Scientist: The target is a metal-sulfur cluster assembly factor from Chloroflexota: MATKDMVLEALRGVMDPELGLSVVDLGMIREVLISGEQVEVKMVLTAPFCPLADAITEDARQAIEALPGVREAKVTLLDEPWDPAWIKRGA

The starting minibinder is: PSEEDYIEVIKRHLRYLKRDIRERDPEAAKIVIRLLLKYIRESKHPSPEMRELVEEVYRIIRELSQ

Predicted starting complex, target first:
């Protein structure tokens, strides 16, 4: 059974190609919901009309589905604005 | 996306940039600047309103580089 930490670690491999940071580090991951072998991740985009949205969400879905114990992954794009205050910082 | 969509998103991110500067957050500021420049490039035929907004963005970026 997948854990939230496993899901977030998989998502650190999913990069925003224009910004060079992962979707996790950009603070784009808002919620991780695990129900048995099903995982849903809710995320926001840094812009409401990003032409790369489908590619980023599909990369995220595939990364989660590759985890042991995951049968189905779903990535849901939220209609709320991204906030740069959510960007992960180093120390 | 319409010109008004770009105006709205640029205004929003300019507010973020001003907050990042005020709060001394250079990592967030760098990312927001890259997004602003992307939106400006993607908007094509700027109205007078858009041109004024773009000039304000460049003014702030120039001040940061001094």
């Amino acid at each position: 059974m997948a854990t939230k930490d496993m899901v977030l670690e998989a998502l650190r491999g999913v990069m925003d190609p224009e910004l060079g940071l992962s979707v996790v580090d950009l603070g784009m991951i808002r919620e991780v919901l695990i129900s048995g072998e099903q995982v849903e991740v809710k995320m926001v985009l840094t812009a409401p009309f990003c032409p790369l949205a489908d590619a980023i969400t599909e990369d995220a879905r595939q990364a989660i589905e590759a985890l042991p114990g995951v049968r189905e992954a779903k990535v849901t794009l939220l209609d709320e604005p991204w906030d740069p205050a959510w960007i992960k910082r180093g120390a | 996306p319409s010109e008004e969509d770009y105006i709205e998103v640029i205004k929003r991110h300019l507010r973020y940039l001003k907050r990042d500067i005020r709060e001394r957050d250079p990592e967030a500021a760098k990312i927001v600047i890259r997004l602003l420049l992307k939106y400006i490039r993607e908007s094509k035929h700027p109205s007078p309103e858009m041109r004024e907004l773009v000039e304000e963005v460049y003014r702030i970026i120039r001040e940061l580089s001094q």

Colleague: All structures and outcomes here come from computer predictions, not from laboratory measurements.

Scientist: The first round changes the binder's proline 1 to arginine, aspartate 5 to leucine and isoleucine 31 to threonine. What happens?

Colleague: That is predicted to be strongly deleterious, and no reliable complex emerges. In the baseline, Pro1 rests on target Phe49, and Ile31, in helix 2, meets target Leu19, Leu21, Trp82 and Ile87. Polar threonine may suit that greasy patch poorly.

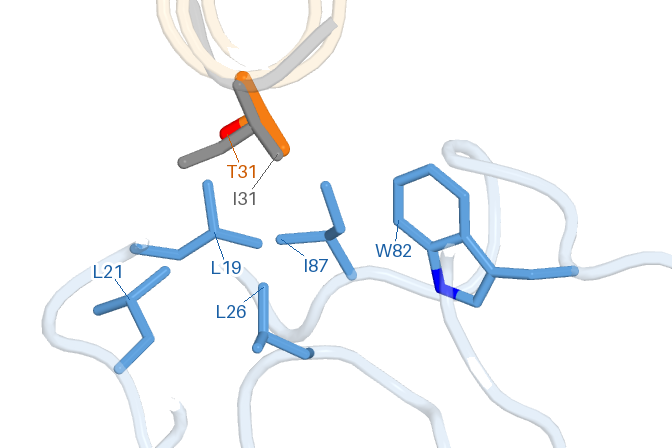
Isoleucine 31 to threonine, overlaid on the earlier pose near Leu19 and Trp82, with the old side chain gray, the new orange and target residues blue. Throughout, dashed lines are the polar contacts of just the one model drawn; the text goes by what most predictions agree on, which may be fewer bonds.

Scientist: What about aspartate 5 to glutamate, histidine 13 to aspartate and alanine 28 to glutamate?

Colleague: Again the prediction is strongly deleterious, with the placement uncertain. His13, in helix 1, normally hydrogen-bonds to the target's Thr46 backbone, while Ala28 sits against target Pro84. Acids could disturb either contact.

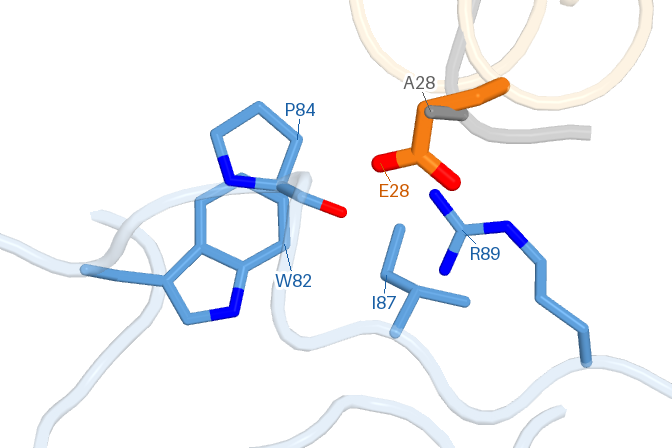
Alanine 28 to glutamate, overlaid on the earlier pose near target Pro84 and Ile87.

Scientist: And aspartate 5 to valine, aspartate 25 to glutamine, glutamate 27 to tyrosine and isoleucine 31 to threonine?

Colleague: These are predicted to be strongly deleterious, leaving no dependable pose. Glutamine cannot keep Asp25's salt bridge to target Arg89, and threonine again brings polarity to the hydrophobic patch, but neither is tested alone.

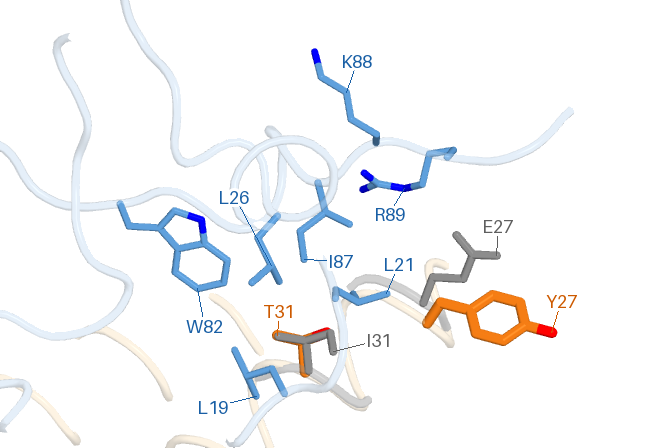
Isoleucine 31 to threonine and glutamate 27 to tyrosine, overlaid on the earlier pose near target Leu21 and Arg89.

Scientist: How do aspartate 20 to methionine, proline 26 to alanine and leucine 35 to histidine fare?

Colleague: The set is predicted to be highly deleterious, and its docking is unresolved. Asp20 and Pro26 contribute little contact, whereas Leu35 nestles against target Leu19, Thr46 and Trp82. A polar ring there is the likeliest problem.

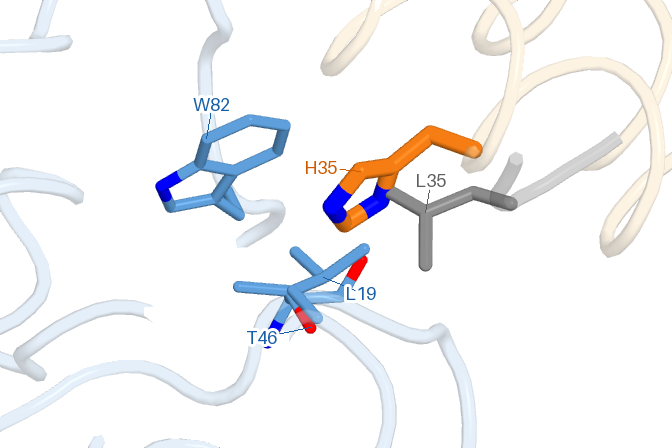
Leucine 35 to histidine beside target Leu19, Thr46 and Trp82.

Scientist: Next come aspartate 5 to tryptophan, tyrosine 16 to phenylalanine and aspartate 25 to tyrosine.

Colleague: They are predicted to be deleterious, without a trustworthy pose. Phenylalanine lacks the hydroxyl that probably provides Tyr16's hydrogen bond to the target's Trp82 backbone, though the two bulky additions could also matter.

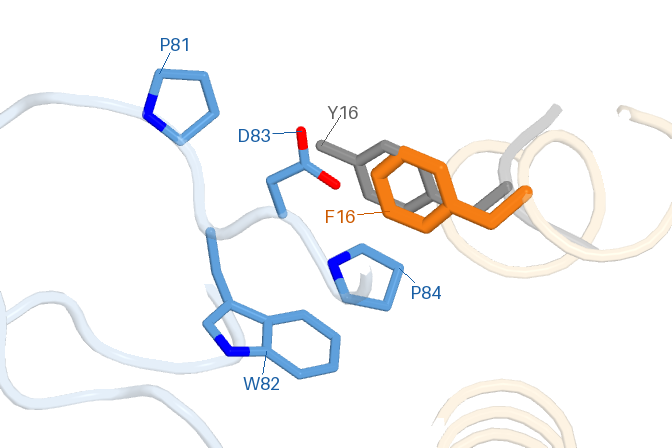
Tyrosine 16 to phenylalanine beside target Trp82 and Pro84.

Scientist: What of arginine 19 to lysine, glutamate 27 to methionine and alanine 28 to lysine?

Colleague: The predicted effect is deleterious, and the arrangement is unclear. Arg19 pairs with target Asp83, which shorter lysine may struggle to reach. Position 28 may also lack room for a long side chain beside target Pro84.

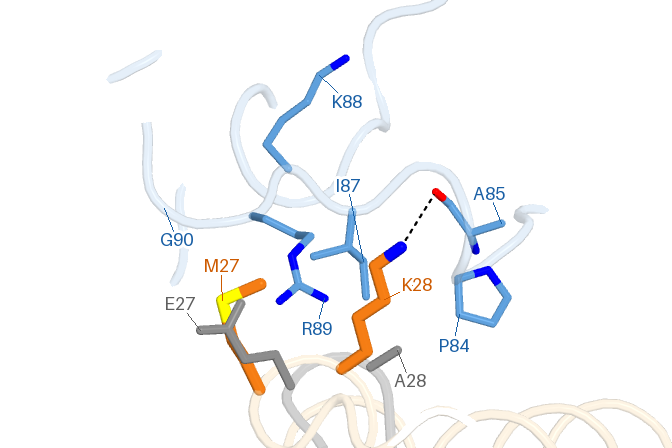
Alanine 28 to lysine and glutamate 27 to methionine near target Pro84 and Arg89.

Scientist: And tyrosine 39 to leucine alone?

Colleague: This substitution is predicted to be beneficial and becomes the baseline. Leucine, in helix 2, keeps tyrosine's contact with target Ala47 but gives up its hydrogen bond to the Thr46 backbone. Binder His13 now reaches Ala47 too, suggesting that nonpolar fit matters more here than that bond.

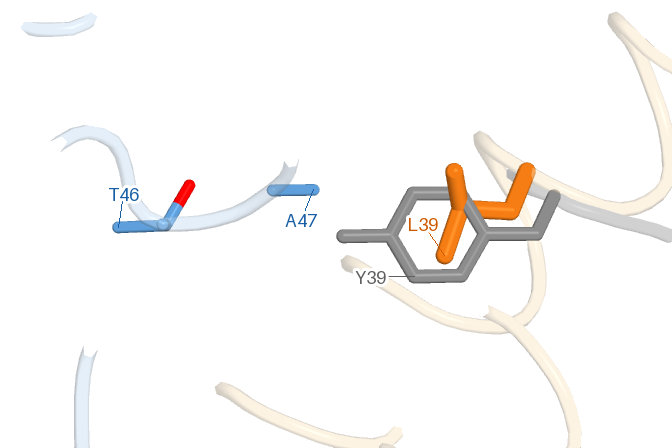
Tyrosine 39 to leucine beside target Thr46 and Ala47.

Scientist: From there, what about aspartate 20 to methionine, leucine 39 to phenylalanine and glutamate 52 to arginine?

Colleague: The combination is predicted to be neutral, so it is not kept. Met20 lies against target Pro84 and Ala85, where aspartate only grazed Pro84, and Phe39 retains target Ala47. Position 52 stays off the interface. Binder His13 loses Ala47, perhaps offsetting the gains.

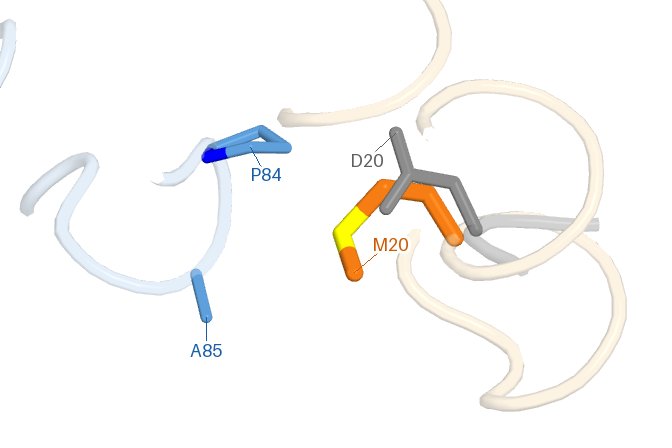
Aspartate 20 to methionine beside target Pro84 and Ala85.

Scientist: Then proline 1 to lysine, aspartate 25 to serine, valine 32 to histidine and leucine 35 to isoleucine?

Colleague: Together they are predicted to be strongly deleterious, with no convincing complex. Val32 and Leu35 both lean on target Trp82. Histidine adds bulk and polarity there, and isoleucine branches closer to the backbone, so either could spoil the fit.

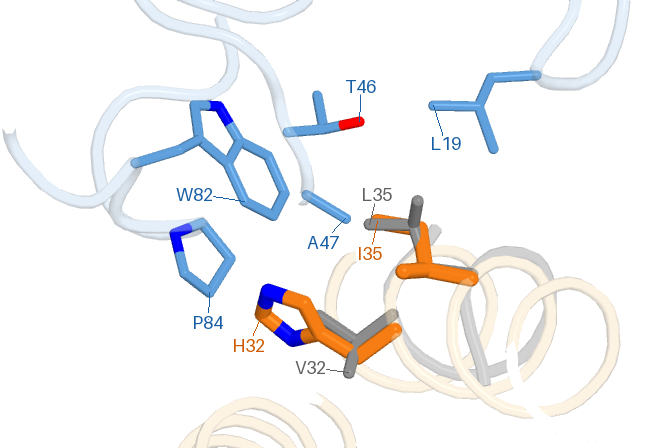
Leucine 35 to isoleucine and valine 32 to histidine, overlaid on the earlier pose near target Trp82 and Pro84.

Scientist: How about isoleucine 31 to leucine, valine 32 to arginine and lysine 38 to asparagine?

Colleague: This round is predicted to be severely deleterious, and the binder's position is uncertain. Arginine puts a long, charged chain where valine meets target Trp82 and Pro84, a plausible mismatch. Asparagine also removes the positive charge beside target Glu18.

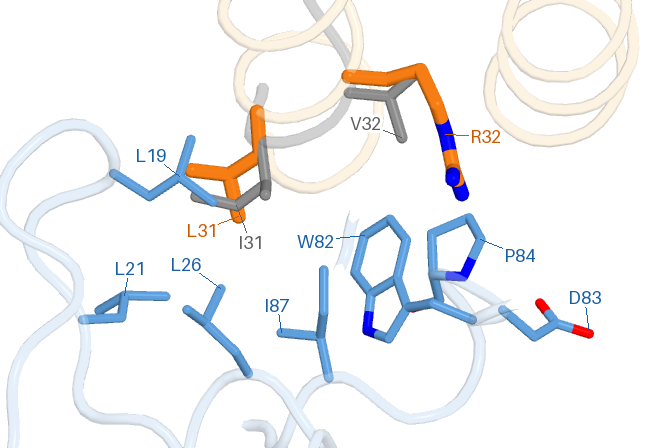
Isoleucine 31 to leucine and valine 32 to arginine, overlaid on the earlier pose near target Leu19 and Trp82.

Scientist: And aspartate 20 to methionine, glutamate 27 to isoleucine and isoleucine 31 to valine?

Colleague: The trio is predicted to be beneficial and carries forward. Met20 settles against target Pro84, and binder Tyr16 gains packing with target Trp82. Yet Ile27 merely brushes target Arg89, and Val31 keeps only Ile87 among its target neighbors, so the contacts explain the gain incompletely.

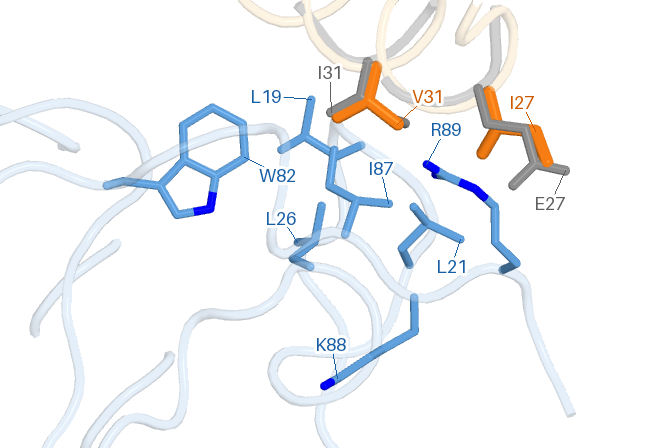
Isoleucine 31 to valine and glutamate 27 to isoleucine near target Ile87 and Arg89.

Scientist: What follows from alanine 28 to tryptophan, valine 31 to isoleucine and arginine 34 to tyrosine?

Colleague: A strongly deleterious result is predicted, with no credible pose. Isoleucine is tolerated in earlier baselines, so suspicion falls on tryptophan crowding target Pro84 and Ile87, or on losing Arg34's hydrogen bond to the target's Leu19 backbone.

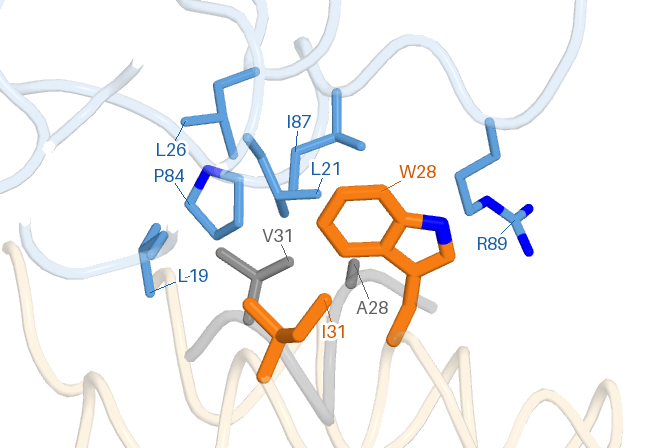
Alanine 28 to tryptophan and valine 31 to isoleucine near target Pro84 and Ile87.

Scientist: And glutamate 42 to tyrosine by itself?

Colleague: It is predicted to be neutral, and the baseline stays. Tyrosine replaces a like-charge encounter with target Glu18 by a hydrogen bond, while still touching target Pro51. That looks favorable, so the contacts do not explain the unchanged outcome.

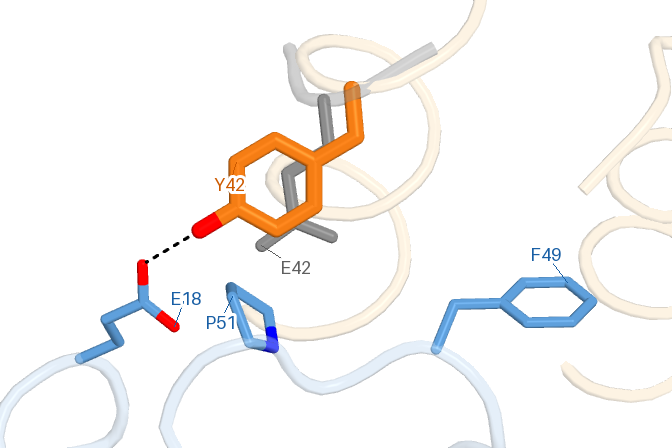
Glutamate 42 to tyrosine beside target Glu18 and Pro51.

Scientist: What about tyrosine 6 to serine, arginine 19 to lysine, lysine 38 to tyrosine and leucine 39 to methionine?

Colleague: Those are predicted to be strongly deleterious. Ser6 loses tyrosine's contact with target Phe49, and Lys19 loses the salt bridge to target Asp83. Tyr38 still touches target Glu18, but without a complementary charge, and Met39 only skims target Ala47. The losses probably add up.

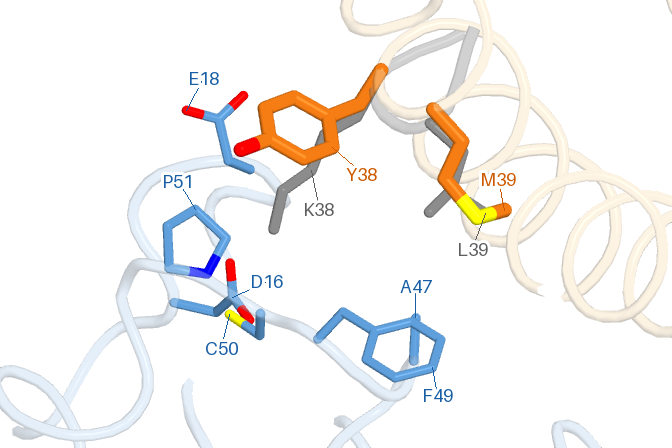
Lysine 38 to tyrosine and leucine 39 to methionine near target Glu18 and Ala47.

Scientist: Then isoleucine 27 to phenylalanine, isoleucine 33 to valine and lysine 44 to arginine?

Colleague: These are predicted to be neutral and are set aside. Phe27 reaches target Leu21, Ile87 and Arg89, where isoleucine makes only glancing contact, and the other two remain off the interface. Extra contact does not guarantee improvement.

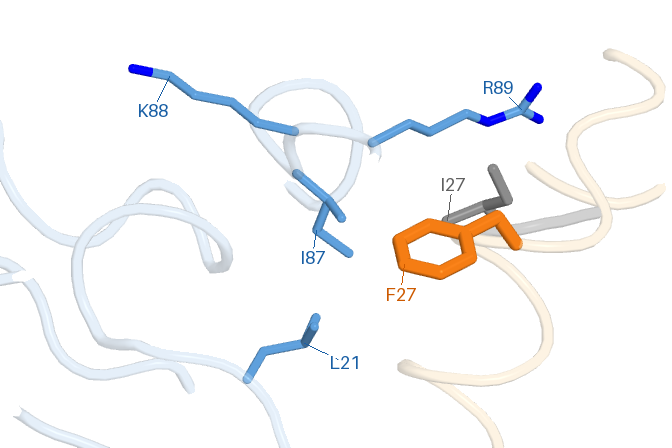
Isoleucine 27 to phenylalanine beside target Leu21, Ile87 and Arg89.

Scientist: How do valine 9 to alanine, histidine 13 to tyrosine, lysine 30 to arginine and leucine 39 to phenylalanine do?

Colleague: They are predicted to be beneficial, giving a new baseline. Tyr13 keeps the hydrogen bond to target Thr46 and trades Ala47 for Pro48 and Trp82. Phe39 rests on target Ala47 and Pro48, while Ala9 releases Pro48 and Arg30 makes no lasting contact. Since Phe39 also appears in a neutral round, the rings may work together, perhaps using space that alanine frees.

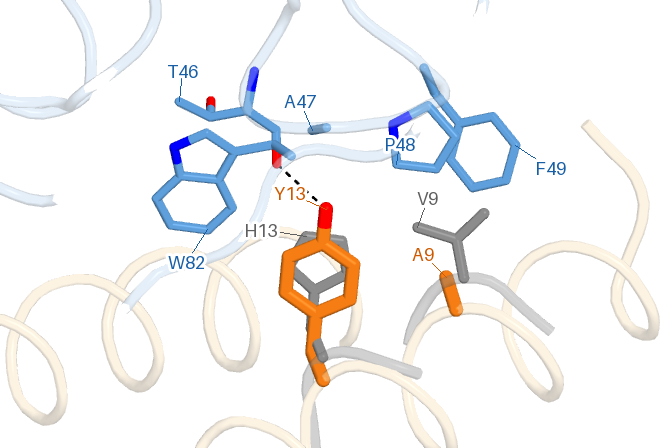
Histidine 13 to tyrosine and valine 9 to alanine near target Pro48 and Trp82.

Scientist: And glutamate 3 to proline, glutamate 8 to arginine and aspartate 25 to alanine?

Colleague: This set is predicted to be beneficial and is adopted. Positions 3 and 8 stay off the interface, and Ala25, in a loop, gives up the salt bridge to target Arg89, so that bridge appears dispensable. Binder Ala28 gains target Ile87, and Val32 gains Trp82. Removing negative charge may suit this acidic target, but the cause is unclear.

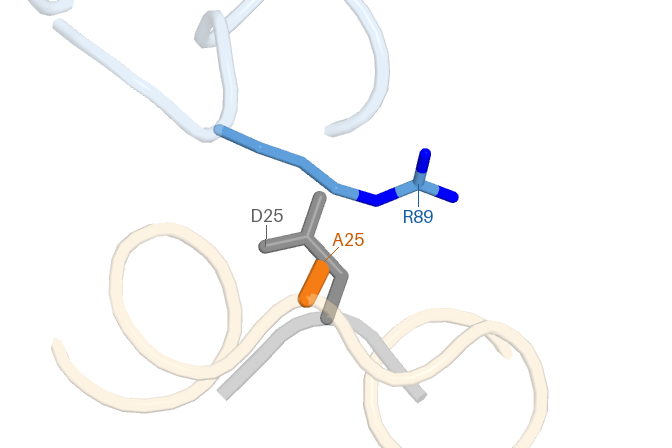
Aspartate 25 to alanine beside target Arg89.

Scientist: What about aspartate 5 to methionine, tyrosine 13 to serine and tyrosine 16 to tryptophan?

Colleague: The change is predicted to be deleterious and is dropped. Met5 keeps target Phe49, but Ser13 loses all of tyrosine's contacts, and Trp16 touches target Trp82 without the backbone hydrogen bond. Binder Val31, Val32 and Leu35 all lose Trp82, suggesting that the tyrosines help seat helix 2.

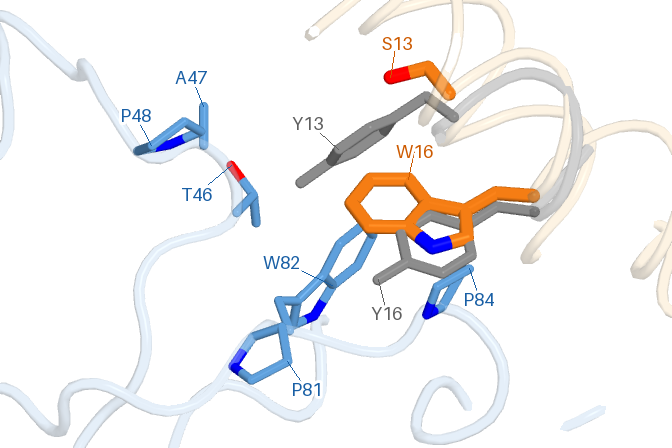
Tyrosine 16 to tryptophan and tyrosine 13 to serine near target Thr46 and Trp82.

Scientist: Which design comes out best overall?

Colleague: The one that adds Pro3, Arg8 and Ala25 to the earlier gains, predicted to be far better than the start: PSPEDYIRAIKRYLRYLKRMIRERAPIAARVVIRLLLKFIRESKHPSPEMRELVEEVYRIIRELSQ

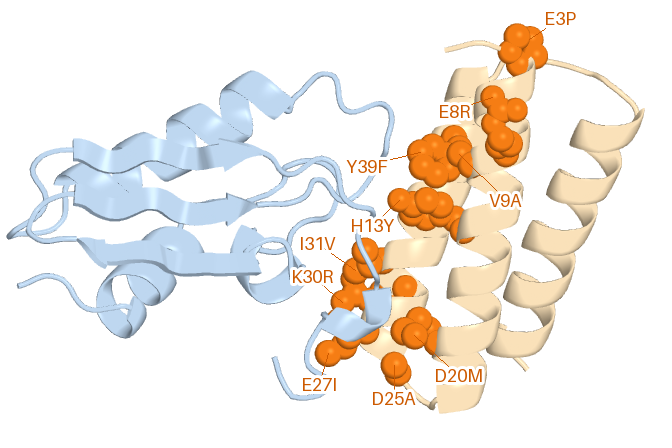
The final complex, with the target pale blue, the binder pale orange and side chains that differ from the start as orange spheres.

Scientist: So what does this target want from a binder?

Colleague: The predictions favor a nonpolar face around target Leu19, Trp82, Pro84 and Ile87, built from small Ala28, compact Val31 and Val32, Leu35 and Met20. Binder Tyr6, Tyr13 and Phe39 provide rings for the target's loop from Thr46 to Phe49, with little Ala9 alongside. Tyr13, Tyr16 and Arg34 hydrogen-bond to the target's backbone, Arg19 pairs with target Asp83, and Lys38 lies against target Glu18.

They disfavor bulk or charge at binder position 28, polar side chains at 31, 32 and 35, serine at 6 or 13, lysine at 19, and replacing Tyr16. Most of those substitutions come in groups, so their individual effects remain inferences.